Variants of a minibinder against a Haloferacales winged helix-turn-helix regulator

The target is a winged helix-turn-helix transcriptional regulator from Haloferacales.

Target sequence: MLQVLSSESAQQILSTLKAKPKTASEIAKSVDQSVQNVSYHLDRLCDAELITPTETWYSEKGTEMTVYALAADRLVVTFEDTTD

Starting binder sequence: SPNSVSLEFDLPAFDVGEPMPVIARAPDGSVLNRFGIPTDPLPGESDDEFSQRFLASVQAEVERSLALLAELRRQ

The two are predicted to dock like this:
Amino acid sequence: MLQVLSSESAQQILSTLKAKPKTASEIAKSVDQSVQNVSYHLDRLCDAELITPTETWYSEKGTEMTVYALAADRLVVTFEDTTD
Amino acid sequence: SPNSVSLEFDLPAFDVGEPMPVIARAPDGSVLNRFGIPTDPLPGESDDEFSQRFLASVQAEVERSLALLAELRRQ
Repeated sequence: MLQVLSSESAQQILSTLKAKPKTASEIAKSVDQSVQNVSYHLDRLCDAELITPTETWYSEKGTEMTVYALAADRLVVTFEDTTD
Repeated sequence: SPNSVSLEFDLPAFDVGEPMPVIARAPDGSVLNRFGIPTDPLPGESDDEFSQRFLASVQAEVERSLALLAELRRQ
């Protein structure tokens, strides 16, 4: 889970979503990366529940266009003392 | 476990070029510490080196927070 946050690309994606929800294509333009690279990181960020799909719409050709937003809740991780 | 800390990552407050804001809490919900985790790779740092430094920074703050919790409980 926390390893996804250790990626510069993932951090850039999280930062650009602060302004508003965006599609993968919009994110790719914003962070100047390929849509393929951005989509890889979006999948990991969704799996970690750091972002969420908020809207899906389809082009006339049937292409799915998903809009992503930051997750509403904070990420909380608990660590136990292992020095007992 | 009563000897644990929870890190809350405030992603909506995070900006590129700024430390990632985190709050450390005791099991009762009280705040132990507030800190930022560095998010900028160093010049020449590989992706793996950056990832390791980020995770090491998290671990260091966990250790610091656990020490603060232990100190508060001795009072």

Every structure and binding outcome here comes from computation, with no experimental measurement behind it.

1. The first replacement is F50T, in the binder's helix, where the phenylalanine rests against target S6 and Q11. Predicted binding is essentially unchanged, and the starting sequence remains the working design. The threonine only grazes target S6, but binder V16 now reaches target Q11, which may offset the loss of the ring.

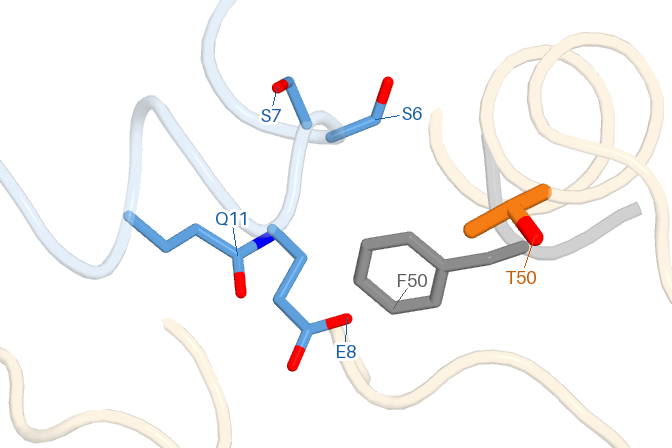
F50T beside target S6, S7, E8 and Q11, with the old side chain gray, the new one orange and target residues blue. In every panel, a dashed line is a polar contact in that particular model; the text follows the consensus of the predictions, so the two can differ.

2. P41R replaces a binder loop proline that lies against E8 in a target helix. This variant outperforms the start in silico by a wide margin and becomes the working design. The arginine keeps that contact and adds a salt bridge to the same glutamate. Nearby contacts shift too, but charge pairing is the likeliest source of the gain.

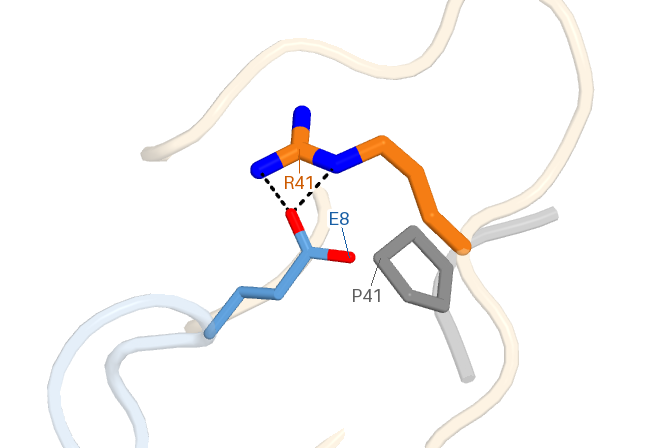
P41R next to target E8.

3. A13V enlarges a binder loop alanine that just brushes target K18. The score puts it level with the working design, so the alanine stays. Valine engages that lysine no more closely. Elsewhere, binder L11 gains a backbone hydrogen bond to target D73 while binder V16 loses target S15, perhaps an even trade.

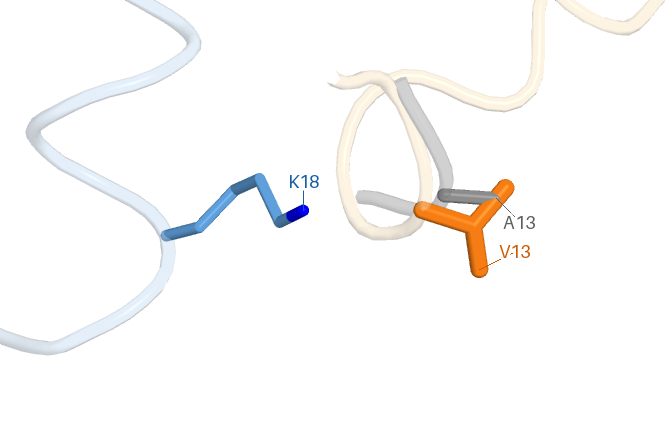
A13V near target K18.

4. F9Y adds a hydroxyl to a ring on the binder's first strand. The phenylalanine nestles among target L2, L5 and L75 and pairs its backbone with L75. Predicted binding is sharply reduced, and the replacement is dropped. Tyrosine retains only the packing against target L75, without the backbone bond. This leucine cluster probably has neither room nor a polar partner for the hydroxyl.

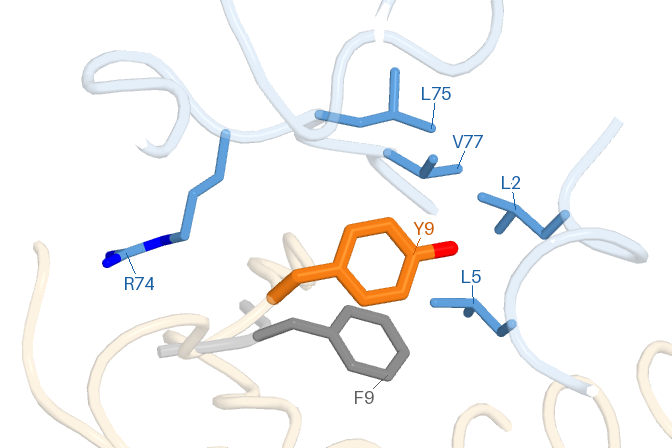
F9Y among target L2, L5, R74, L75 and V77.

5. A13T puts a small polar side chain in place of the binder alanine that skims target K18. The variant ties with the working design in silico and is not kept. Threonine, like valine, scarcely reaches the lysine, suggesting that this side chain contributes little to the interface.

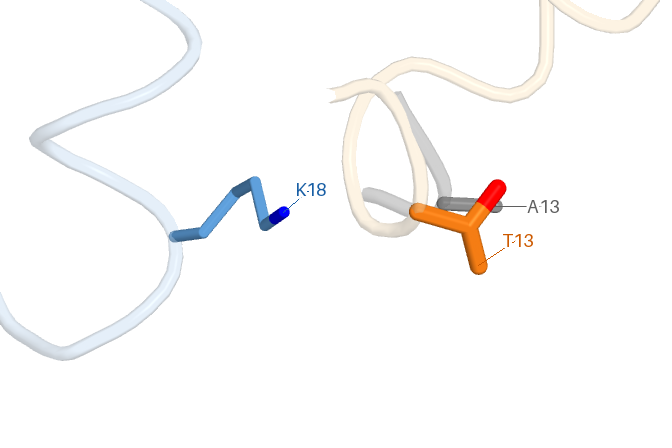
A13T near target K18.

6. N3E and F54Y come together. Binder N3, in the opening loop, shares a backbone hydrogen bond with target D81, and F54, on the binder's helix, covers target L5 and S6. The pair is far inferior by the score, and neither is retained. The new glutamate preserves the backbone bond, while the tyrosine sits against target L2 and L5. A hydroxyl among leucines may be costly, but so may an added negative charge near target E80 and D81.

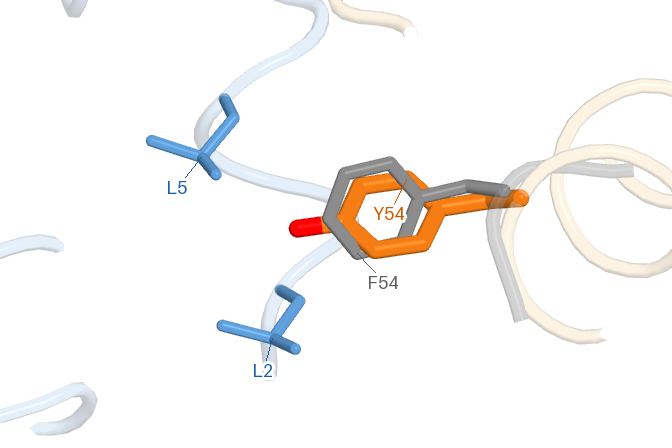
F54Y with target L2 and L5, the earlier binder superimposed on the new pose.

7. S1M and L55Y alter the binder's first residue, which touches target E80, and a helix leucine that meets target L2 and S6. This variant underperforms heavily in silico and is set aside. Methionine finds no stable partner, and tyrosine contacts target L2 and Q3, leaving S6. The larger ring may fit poorly against the target helix, though the two effects cannot be separated.

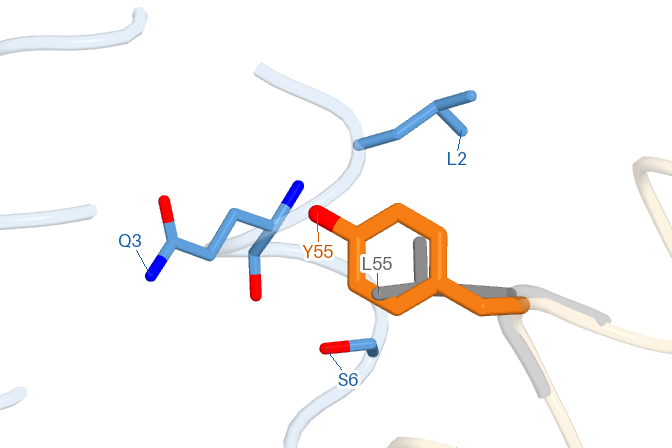
L55Y beside target L2, Q3 and S6.

8. R41Y exchanges the binder arginine that forms a salt bridge with target E8. Predicted binding is reduced, so the arginine stays. Tyrosine still lies against the glutamate and hydrogen-bonds to it, but a neutral donor apparently cannot stand in for a positive charge.

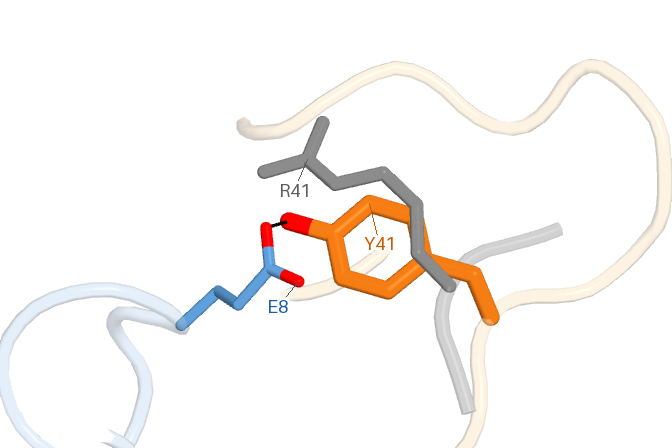
R41Y next to target E8.

9. V16A trims a binder loop valine that leans on target Q12 and S15 and hydrogen-bonds to S15 through its backbone. The variant is superior by the score and becomes the working design. Alanine keeps the hydrogen bond and the Q12 contact, and binder T39 regains a contact with target Q11. The smaller side chain may let the loop settle more easily against this polar helix face, although the contacts alone do not explain the gain.

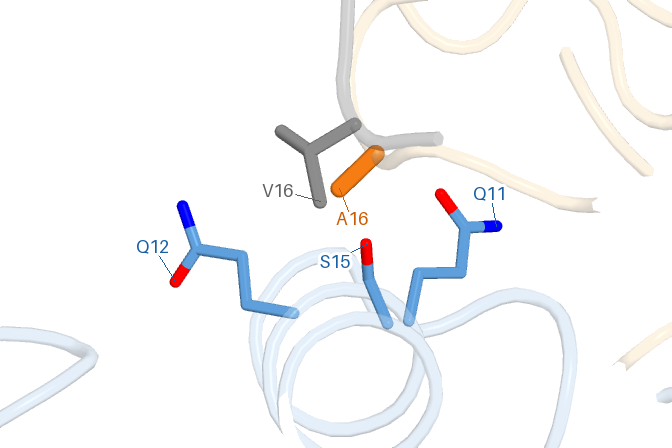
V16A facing target Q11, Q12 and S15.

10. V5I and L7F enlarge two residues on the binder's first strand. Their backbones pair with target F79 and V77 respectively, and the leucine also touches F79. There is no appreciable change in predicted binding, and the working design stands. Both backbone bonds survive and both new side chains meet target F79, but binder S6 loses its hydrogen bond to target T78, possibly cancelling any benefit.

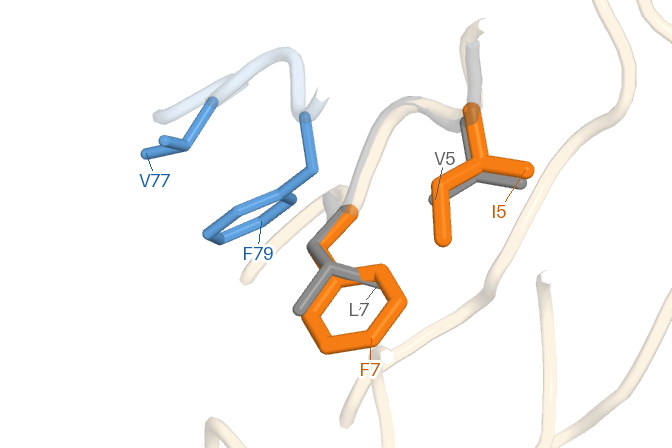
V5I and L7F alongside target V77 and F79.

11. D10S and R41I remove two binder charges: a strand aspartate at the fringe of target D73 and R74, and the arginine paired with target E8. By the score this variant is much inferior, and it is discarded. Serine makes only glancing contact with target D73, while isoleucine touches the glutamate without a salt bridge. Losing that bridge probably contributes, as with R41Y, but D10S may share the cost.

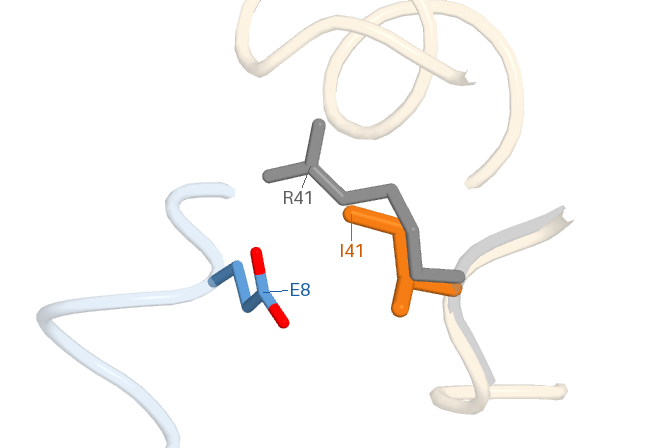
R41I next to target E8.

12. E8D shortens the binder's own E8, a strand residue that bridges to target R74 and touches V76, while F54M replaces the ring over target L5 and S6. Predicted binding is greatly reduced, and neither replacement goes forward. Aspartate touches target R74 without a salt bridge, and methionine keeps only L5. Binder F9 also loses target L5 and its backbone bond to L75, so one or both replacements seem to unsettle the neighboring hydrophobic cluster.

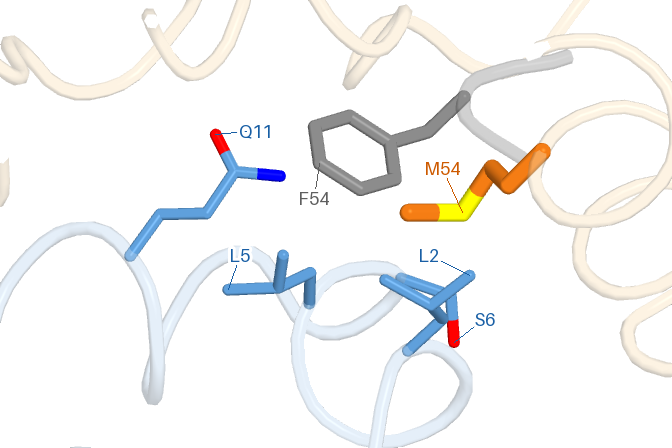
F54M with target L2, L5, S6 and Q11.

13. S4Q lengthens a binder strand serine that lies against target E80. In silico the variant performs about as well as the working design, which is kept. Glutamine also reaches target T78, and binder N3 gains a hydrogen bond to target D84. Such polar contacts may bring little because water competes for the same groups.

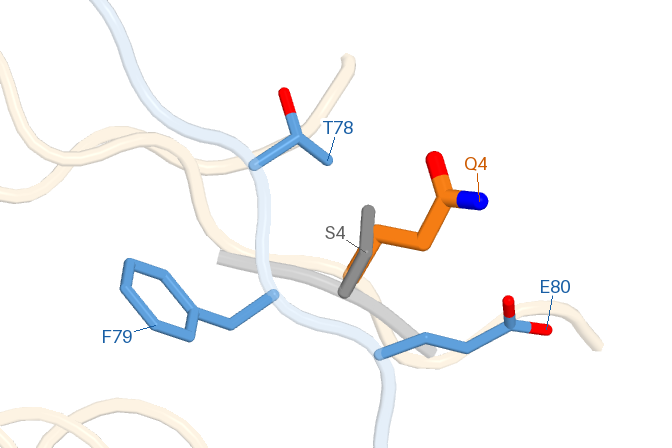
S4Q alongside target T78, F79 and E80.

14. L7F returns, now with P12R. Binder L7 pairs with the backbone of target V77 and touches F79, while the loop proline rests on target D73. Predicted binding is improved, and both replacements enter the working design. Phenylalanine keeps the leucine's contacts. Arginine makes a salt bridge and a backbone bond with target D73 and hydrogen-bonds to the backbone of target K18; binder L11 also pairs with D73. Since L7F made no difference alongside V5I, the arginine is the likelier contributor, though it is never tested alone.

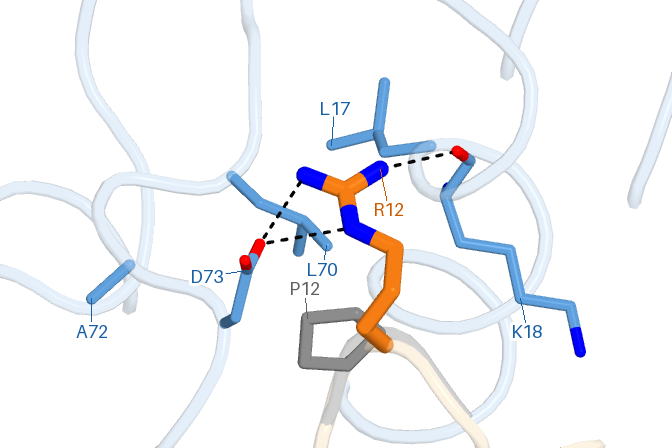
P12R among target L17, K18, L70, A72 and D73.

15. V5W puts a bulky ring on the binder's strand, where valine shares a backbone bond with target F79. The score hardly moves, and the valine is retained. Tryptophan adds packing against that phenylalanine, but binder S6 loses target T78 and binder L66 loses target D81. Extra bulk here appears merely to trade contacts.

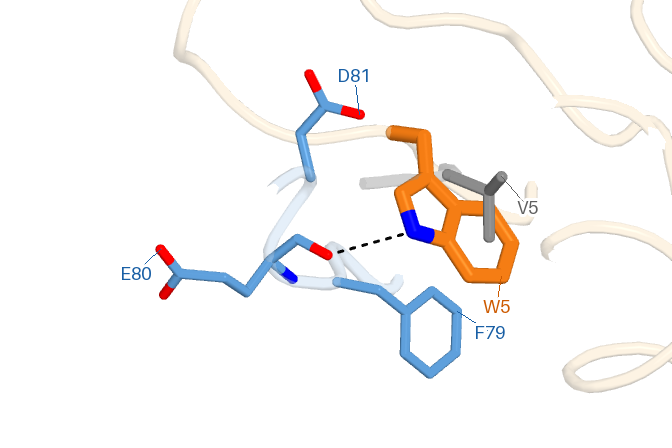
V5W beside target F79, E80 and D81.

16. F9L and R41V shrink two binder side chains: the ring now surrounded by target L2, L5, L75 and V77, and the arginine bridging to target E8. The combination underperforms in silico and is not adopted. Leucine holds only target L75, backbone bond included, and valine cannot form the salt bridge. Binder F54 also loses target L5. Thinner packing and the missing charge could each account for the drop.

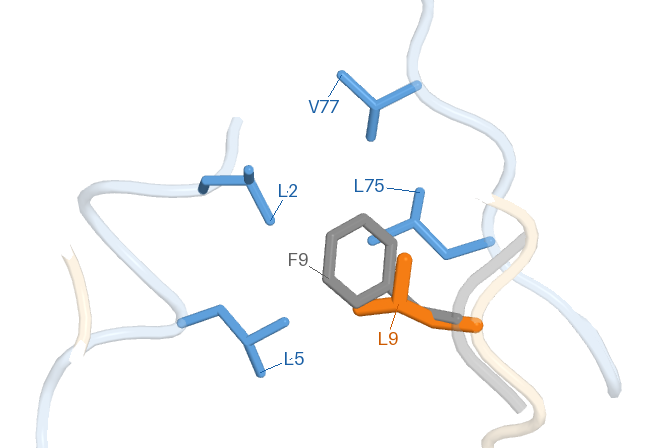
F9L among target L2, L5, L75 and V77.

17. F9N, on its own, puts a small amide in place of the binder ring that contacts target L2, L5, L75 and V77. It is inferior by the score, so phenylalanine stays. Asparagine maintains the backbone bond to target L75 but none of the packing, which suggests that strand pairing alone is not enough here.

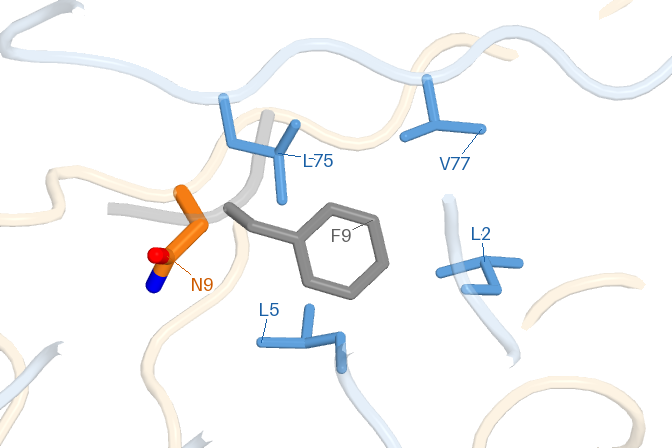
F9N among target L2, L5, L75 and V77.

18. I23T changes an isoleucine on the binder's second strand that only just reaches target R74. Predicted binding is about the same, and the working design is left as it is. Threonine has no persistent contact with the target, as fits a peripheral position.

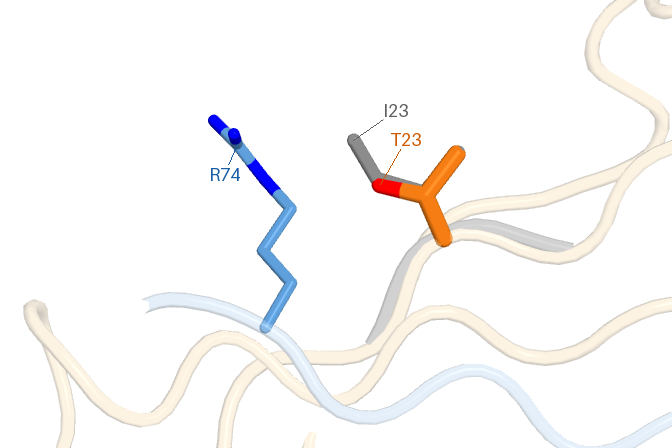
I23T near target R74.

The best design overall is variant 14, which carries L7F, P12R, V16A and P41R. It far outperforms the start in silico, and its interface is predicted with confidence.

Final binder sequence: SPNSVSFEFDLRAFDAGEPMPVIARAPDGSVLNRFGIPTDRLPGESDDEFSQRFLASVQAEVERSLALLAELRRQ

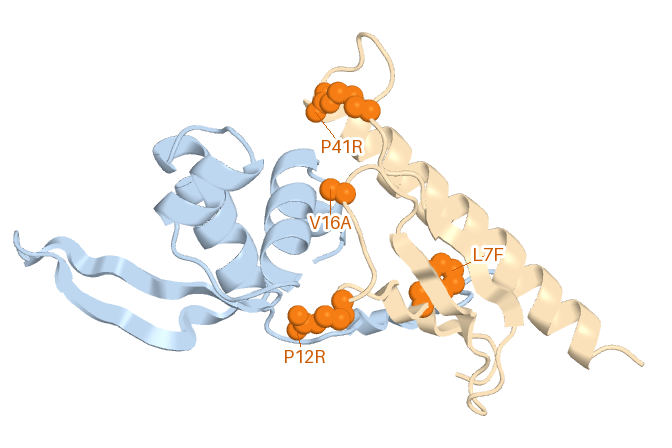
The final complex, with the target pale blue, the binder pale orange and side chains that differ from the start as orange spheres.

The predictions favor a binder whose first strand and flanking loops pair with the target backbone from D73 to D81, with a hydrophobic cluster alongside. Binder position 9 is best served by phenylalanine, which spans target L2, L5, L75 and V77; tyrosine and asparagine each reduce predicted binding. Binder F54 and L55 cover the adjoining target helix, and binder E8 bridges to target R74. All three are best preserved, although the evidence comes only from paired replacements.

Around this core, the predictions favor arginine at binder position 41 opposite target E8, a small alanine at binder position 16, and probably arginine at binder position 12 opposite target D73, tested together with phenylalanine at binder position 7. The replacements tried at binder positions 4, 5, 13, 23 and 50 make little computed difference. The changes to avoid are those that put polar groups among the target's leucines, disturb the central strand pairing or give up the salt bridge to target E8.